Fitting an antibody to the helices of a carboxymuconolactone decarboxylase family protein

The target is a carboxymuconolactone decarboxylase family protein from Burkholderiaceae, possibly a single domain of it.

Target sequence: MRPRLAPRDRSLVTVSALVANGQVGQIPYHLNRAMDNGLTRDDASEVLTQLAFYAGWPNVFSAMPAFKDVFAKRS

Starting antibody Fv, heavy and light chains: VH: QVQLVQSGAEVKKPGSSVKVSCKASGGTNKHFAFGWVRQAPGQGLEWVGSVFDIPGTANYARKFQGRVTITADKSSNIAYMELTSLRFEDTAVYYCARGDLKSVWFLIALFFSGMDVWGQGTTVTVSS VL: QSALTQPPSASGSPGQSVTISCTGTYNENIILEFVSWYQQHAGKVPKLMIFEVNKRPSGVPDRFSGSKSGNTASLTVSGLQAEDEADYYCSSLGSKDFYMVFGGGTKLTVL

A model of the two together, with the target as the first chain:
Amino acid sequence: MRPRLAPRDRSLVTVSALVANGQVGQIPYHLNRAMDNGLTRDDASEVLTQLAFYAGWPNVFSAMPAFKDVFAKRS
Amino acid sequence: QVQLVQSGAEVKKPGSSVKVSCKASGGTNKHFAFGWVRQAPGQGLEWVGSVFDIPGTANYARKFQGRVTITADKSSNIAYMELTSLRFEDTAVYYCARGDLKSVWFLIALFFSGMDVWGQGTTVTVSS
Amino acid sequence: QSALTQPPSASGSPGQSVTISCTGTYNENIILEFVSWYQQHAGKVPKLMIFEVNKRPSGVPDRFSGSKSGNTASLTVSGLQAEDEADYYCSSLGSKDFYMVFGGGTKLTVL
């Protein structure tokens, strides 16, 4: 049996899907969960940059305010 | 504080190519993005393109698509802009720039935090 | 033709306030939340004065301020001084295609 996805990786997949679908309202909860489980601020910034290449610029732009807010509150 | 030092002025013939370098020293994070902006004599600023540290991705202004290649060597902290099939209207000062502000948008800071660090510019003259 | 429109010139007397506009072309989906402003003296490299609409980098005096309303971003220079005479460029992002754009520039003259 293969190991299950770590909580960090599960949250990262969820955040990525929310960004790609433009579901901005759920991003703060799942991004906080990912970061509580070890996703760094640098990791999250790289995720947005990667998604701009694959999921498109408009959805990443829509997600950026939510990421910025989560980062500021966790400083 | 980061400093950007560009390669020297170039005089080129139409149809040839130019490759301008931009070396960053004193960097502020382990990731980087570089923007390239040009300014023709008496004209305004014009974005040429940018390169990001994921996996060497670059994005170019539409008018330069197919003629420009922007790359970066992370190990040496040098970015390059190569422009091919040079025309007289490519005569300009070419700047490299990057964001060096404390911003949560490290890899895309060029677009969100602006470009607060500029190279000295490289004059490229295209003449017969 | 730029997707960001600036007046080609602006002027004011020392001590006055001058506002320079930067208007997005209606059909380009320009992201004014990320407007930056650059100052360029003749023969010099551009200097970032404002980013994210209204934020100042360290070392930029608070008489430089930015705002936006609707489809227009604005740079206001208060307490105008002779050294403020320069070209000013706005820049921002296109939301549909990943690209950066500069306005055409405004030559600010101090009378």

The site is helical, with the nonpolar L48, F53, W57, F61, M64 and F71 among polar S45 and T49 and charged D42, E46 and K68. Antibody residues are always marked heavy or light, numbered sequentially along each chain; unmarked residues belong to the target. All structures and effects on binding here are computed, and none is measured. Each mutant is built on, and compared with, the best design so far, called the incumbent.

What happens if the starting design takes heavy L107Q, heavy F112Q and light S95R, all in the CDR3 loops?

Prediction: The calculation has no real preference, so the incumbent stays. The pose shifts. Light R95 forms a backbone hydrogen bond with W57 and rests on P58, and heavy Q112 reaches F61, but light E52 loses its salt bridge to K68. Gains and losses seem to cancel.

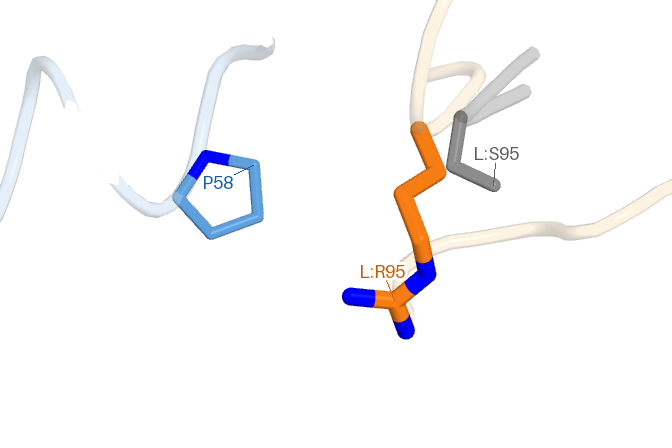
Light S95R near target P58, with the old binder laid onto the new pose, the old side chain gray, the new one orange and the target blue. The close-ups each come from a single predicted structure, whose polar contacts are dashed; the text counts only contacts that most of the models share.

What about heavy W105I in CDR-H3 with light F34Y in CDR-L1?

Prediction: Affinity is expected to stay about level, and neither swap is kept. The smaller heavy I105 retains K68 and F71, gives up F67 and adds a backbone hydrogen bond to S45. Light Y34 lies against F61 as the phenylalanine did. Tryptophan appears dispensable at heavy 105.

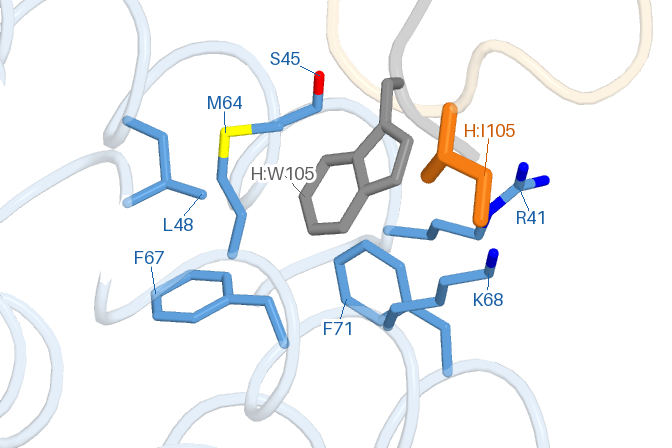
Heavy W105I with target S45, F67, K68 and F71.

How do heavy W105L, heavy F106L and light F98G fare together?

Prediction: This mutant is favored by the calculation and becomes the incumbent. Heavy L105 leaves the patch around F71, while heavy L106 settles against S45, L48, M64, K68 and F71; its phenylalanine predecessor only grazed S45. Flexible, nonpolar leucine plausibly suits that largely greasy surface. Heavy I108 also gains a backbone hydrogen bond to T49, although light G98 gives up most of the contact with W57.

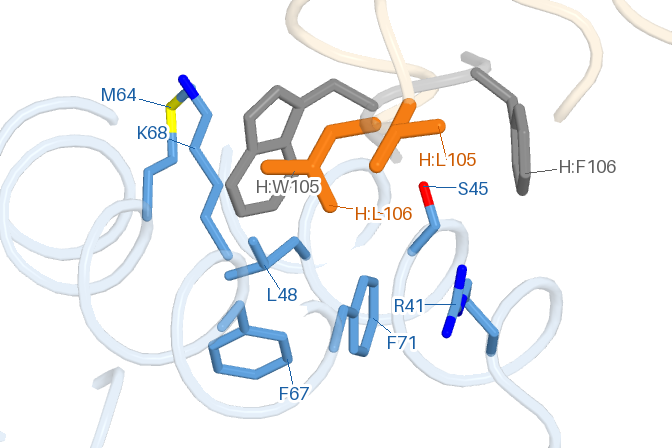
Heavy F106L and heavy W105L with target S45, L48, M64, K68 and F71.

Suppose we now make heavy L106A and light G98Y?

Prediction: The pair is expected to reduce affinity and is dropped. Heavy A106 is too short to cover the leucine's patch, and the backbone hydrogen bonds from heavy L107 to S45 and heavy I108 to T49 disappear. Light Y98 meets W57, P58 and F61, apparently without making up the difference.

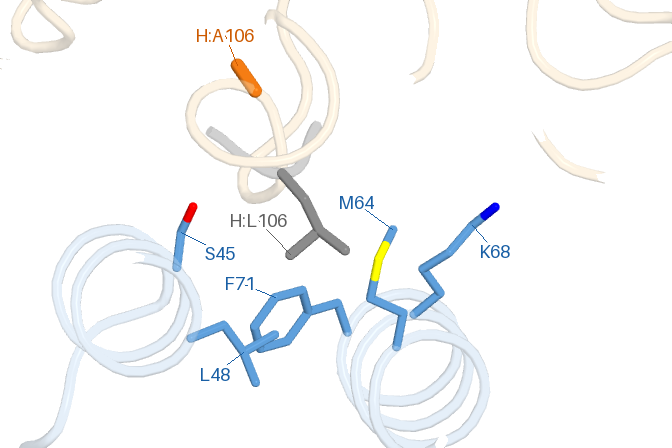
Heavy L106A with target S45, L48, M64, K68 and F71.

Do heavy L105V and heavy I108M change the picture?

Prediction: The calculation finds little difference, and the incumbent holds. Heavy V105 stays at the margin. Heavy M108 preserves the isoleucine's contacts with T49, W57 and M64 and extends to L48, V60 and F61, but lacks the backbone hydrogen bond. Another sizable nonpolar side chain seems acceptable here.

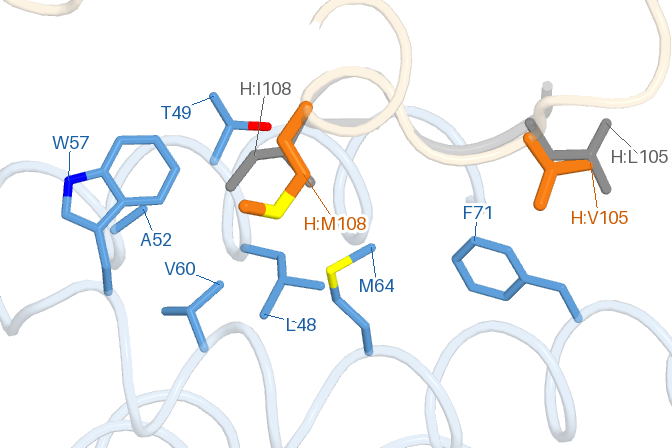
Heavy I108M and heavy L105V with target L48, T49, W57, V60, M64 and F71.

And heavy I108H, paired with light L93I?

Prediction: The calculation strongly disfavors this mutant, and it is discarded. No reliable bound arrangement emerges, so its contacts cannot be read. Heavy I108 lay against T49, W57 and M64, and light L93 against F61. A polar ring may fit poorly in the isoleucine's surroundings, though the light swap could share responsibility.

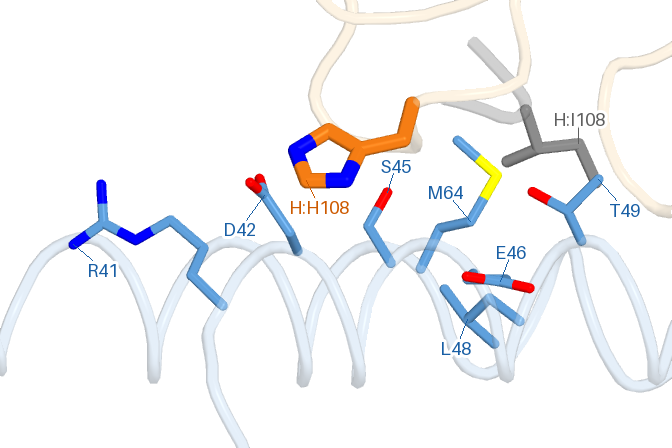
Heavy I108H laid onto the earlier design's pose, near target L48, T49 and M64.

Where do heavy K30Y, heavy L106V and light L93K lead?

Prediction: Reduced affinity is expected, so the incumbent remains. Heavy Y30 still touches D42 but cannot reproduce the lysine's salt bridge. The shorter heavy V106 falls away from the L48, M64 and F71 patch, and charged light K93 merely brushes F61, where leucine sat snugly. Any of these losses could matter.

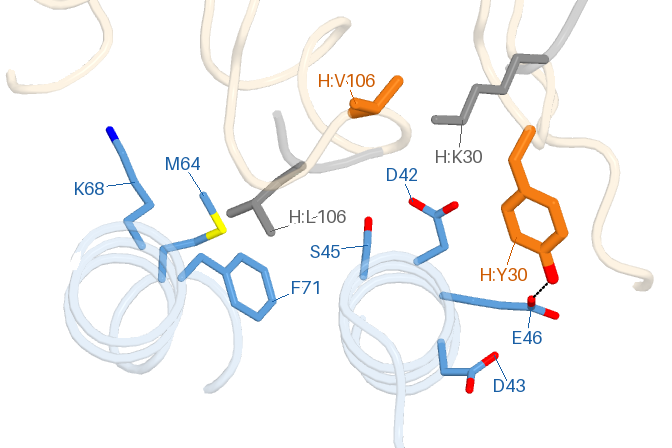
Heavy L106V and heavy K30Y with target D42, S45, M64 and F71.

What do two added hydroxyls do, through heavy F52Y and light F34Y?

Prediction: They are expected to enhance affinity, and both are carried forward. Heavy Y52 keeps its ring against T49 and F53. Light Y34 gives up F61, holds M64 and hydrogen bonds to K68, as a ring with a polar tip can. That bond may help, but the same swap brought neither bond nor gain in an earlier combination.

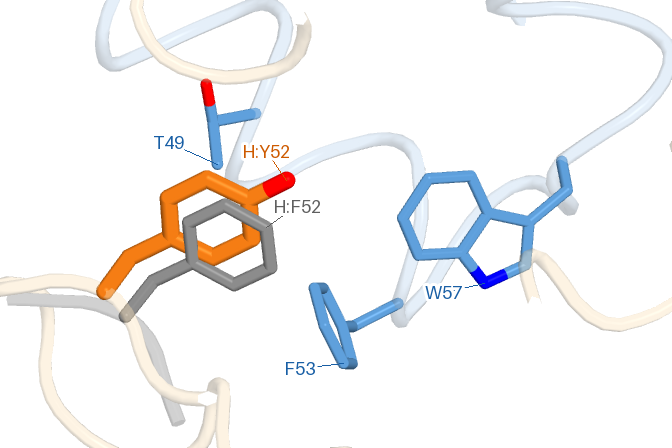
Heavy F52Y with target T49, F53 and W57.

How does the calculation treat heavy L107V, heavy I108P and light S95F?

Prediction: They are heavily disfavored, and none is kept. Heavy V107 gains contact with L48, T49 and M64, and light F95 adds P58 to F61. However, the backbone hydrogen bonds from heavy 107 to S45 and heavy 108 to T49 vanish, and heavy P108 leaves W57 and M64. Proline restricts the backbone and has no amide hydrogen, so it may distort this loop.

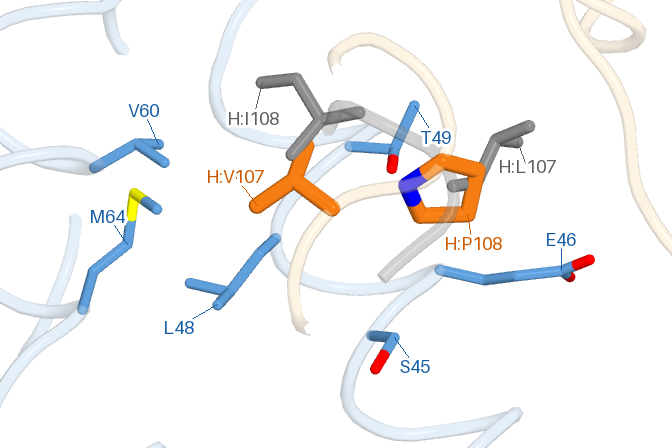
Heavy I108P and heavy L107V near target S45, L48, T49 and M64, with the old binder laid onto the new pose.

What follows from heavy G56E, heavy L106Y and heavy I108T?

Prediction: The mutant is expected to reduce affinity and is set aside. Heavy Y106 abandons the nonpolar patch and only skims D42. Neither heavy T108 nor heavy E56, in CDR-H2, holds any consistent contact with the target. Both CDR-H3 swaps put hydroxyls where hydrocarbon met a greasy surface, a likely source of the loss.

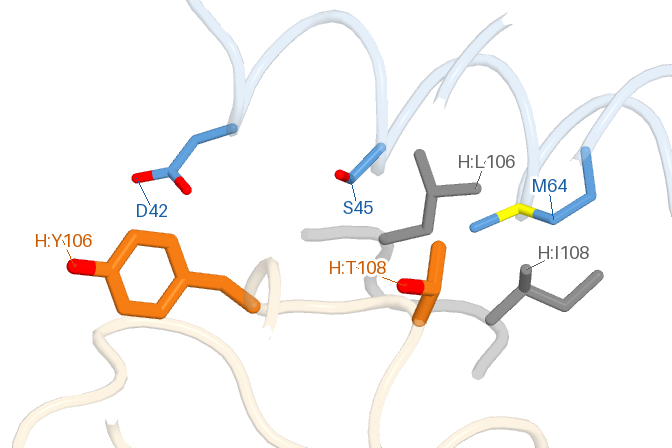
Heavy L106Y and heavy I108T near target D42, S45 and M64, with the old binder laid onto the new pose.

What if we try heavy F34L with heavy I54T?

Prediction: The calculation disfavors the pair, leaving the incumbent in place. In CDR-H2, heavy T54 keeps only faint contact with E46 and T49, which isoleucine covered, and heavy I108 loses its bond to T49. Heavy 34 has no stable target contact in either form, so any effect there would presumably come through loop support.

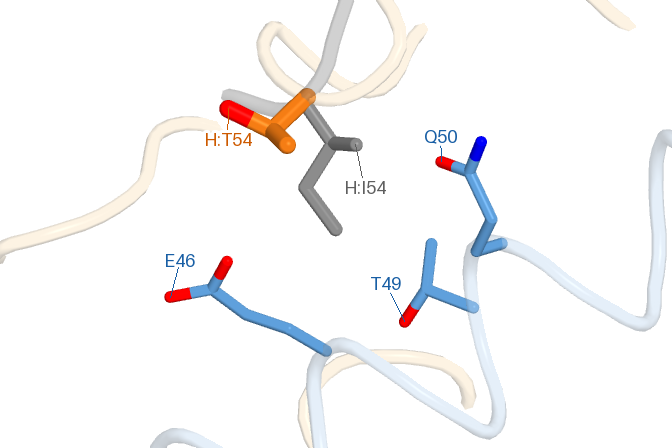
Heavy I54T with target E46, T49 and Q50.

How about heavy T57K, heavy A109F and light S95F?

Prediction: Enhanced affinity is expected, and this mutant takes over as incumbent. Heavy K57 keeps F53 and reaches Y54, as lysine's long hydrocarbon stem allows. Heavy F109 presses on M64, which alanine scarcely reached, and light F95 spans P58 and F61. The wider coverage seems to outweigh losing the backbone bonds of heavy L107 and heavy I108. Light S95F also appeared in the heavily disfavored proline mutant, so its companions evidently matter.

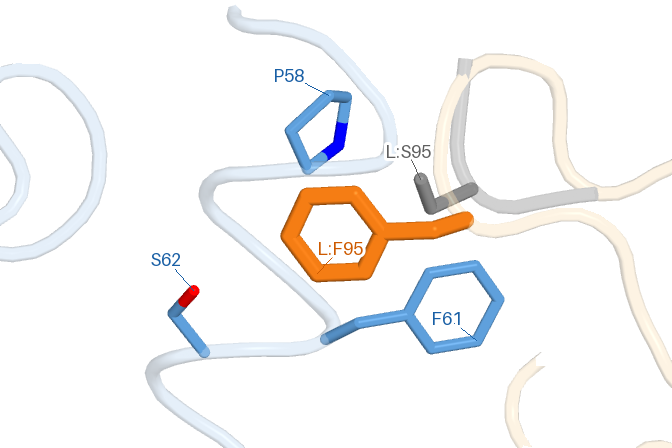
Light S95F with target P58, F61 and S62.

Within CDR-L3, what comes of light G94L and light D97N?

Prediction: The calculation favors them, and both join the incumbent. The contacts do not explain why. Light L94 is as marginal to F61 as glycine was, and light N97 keeps the aspartate's backbone hydrogen bond to W57. A stiffer loop or the removal of a negative charge might contribute.

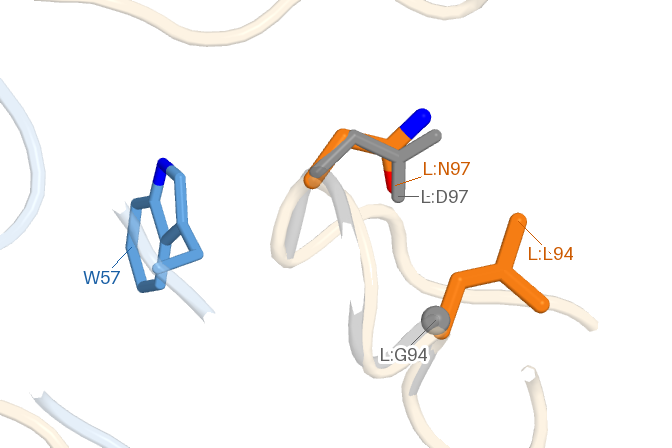
Light D97N and light G94L with target W57.

What is the effect of heavy F111L with light L94D?

Prediction: This mutant is disfavored and goes no further. Heavy 111 makes no lasting target contact before or after, and light 94 still only grazes F61. Nearby, heavy F112 loses M64 while heavy L106 regains L48 and M64. These mixed changes leave the cause unclear, though the added charge or altered loop support may play a part.

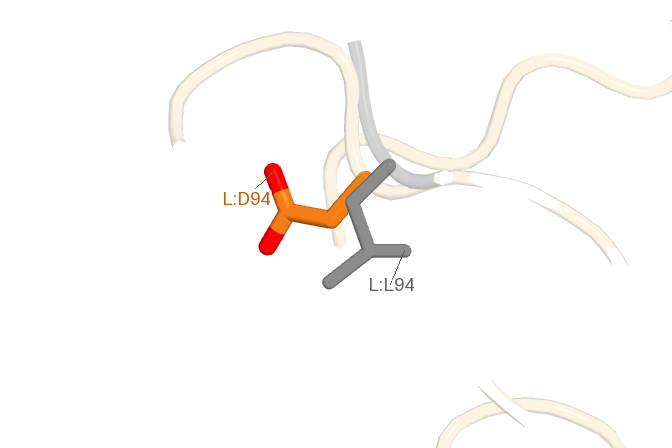
Light L94D, with no target residue close enough to be drawn.

And if we bring in heavy I54W and light G98K?

Prediction: Affinity is expected to fall sharply, so the incumbent stands. Bulky heavy W54 rests on E46 instead of T49 and Q50. Light K98 hardly reaches W57, while light F95 loses F61 and light N97 loses its bond to W57. The lysine may unsettle CDR-L3, but its effect cannot be separated from the tryptophan's.

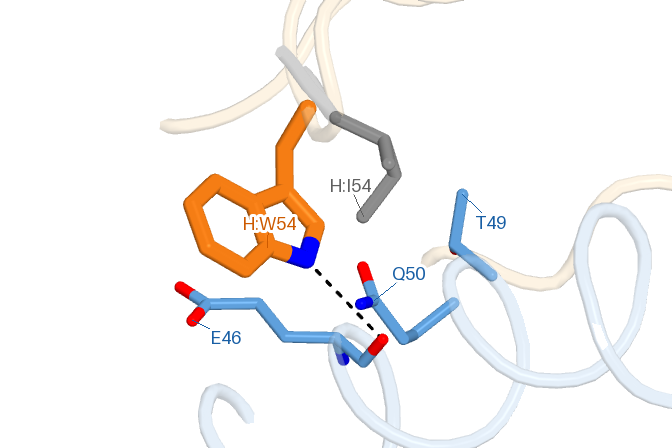
Heavy I54W with target E46, T49 and Q50.

What does heavy I54T do alongside light I31V?

Prediction: The calculation rates this mutant about even with the incumbent, which is retained. Heavy T54 trades T49 and Q50 for E46, and light V31 still lies against F61. Threonine is thus tolerated in this setting, which suggests that its earlier setback owed something to heavy F34L or to the different background.

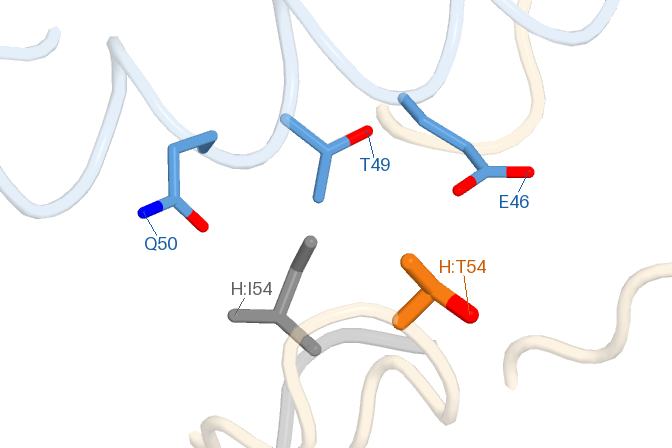
Heavy I54T with target E46, T49 and Q50.

The best design overall carries heavy F52Y, T57K, W105L, F106L and A109F, and light F34Y, G94L, S95F, D97N and F98G. The calculation favors it by a wide margin over the start and models its interface with confidence.

Final sequence: VH: QVQLVQSGAEVKKPGSSVKVSCKASGGTNKHFAFGWVRQAPGQGLEWVGSVYDIPGKANYARKFQGRVTITADKSSNIAYMELTSLRFEDTAVYYCARGDLKSVLLLIFLFFSGMDVWGQGTTVTVSS VL: QSALTQPPSASGSPGQSVTISCTGTYNENIILEYVSWYQQHAGKVPKLMIFEVNKRPSGVPDRFSGSKSGNTASLTVSGLQAEDEADYYCSSLLFKNGYMVFGGGTKLTVL

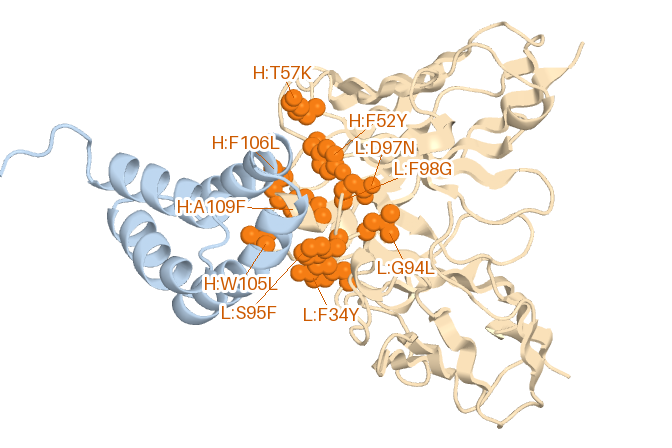
The whole final complex, with the target pale blue, the binder pale orange and side chains that differ from the start as orange spheres.

So what does this target want? The predictions favor broad nonpolar coverage, with CDR-H3 supplying medium-sized hydrocarbon side chains at heavy 105, 106 and 108. Their roles can shift: in the final model heavy L105 covers L48, M64 and F71, while heavy L106 touches S45. M64 also receives heavy I108, heavy F112 and light Y34. Heavy Y52, I54 and K57 cover the stretch from T49 to Y54, and nonpolar light I31, L93 and F95 gather around F61.

The favored design also pairs charges, heavy K30 with D42 and light E52 with K68, although light K55 remains near the like-charged K68. Backbone hydrogen bonds join heavy V104 to S45 and light N97 to W57.

The predictions disfavor mutants with alanine, valine or tyrosine at heavy 106; histidine, proline or threonine at heavy 108; tryptophan at heavy 54; or a new charge at light 93, 94 or 98. Since every swap came with others, these are patterns across combinations, and no single swap is established as the cause.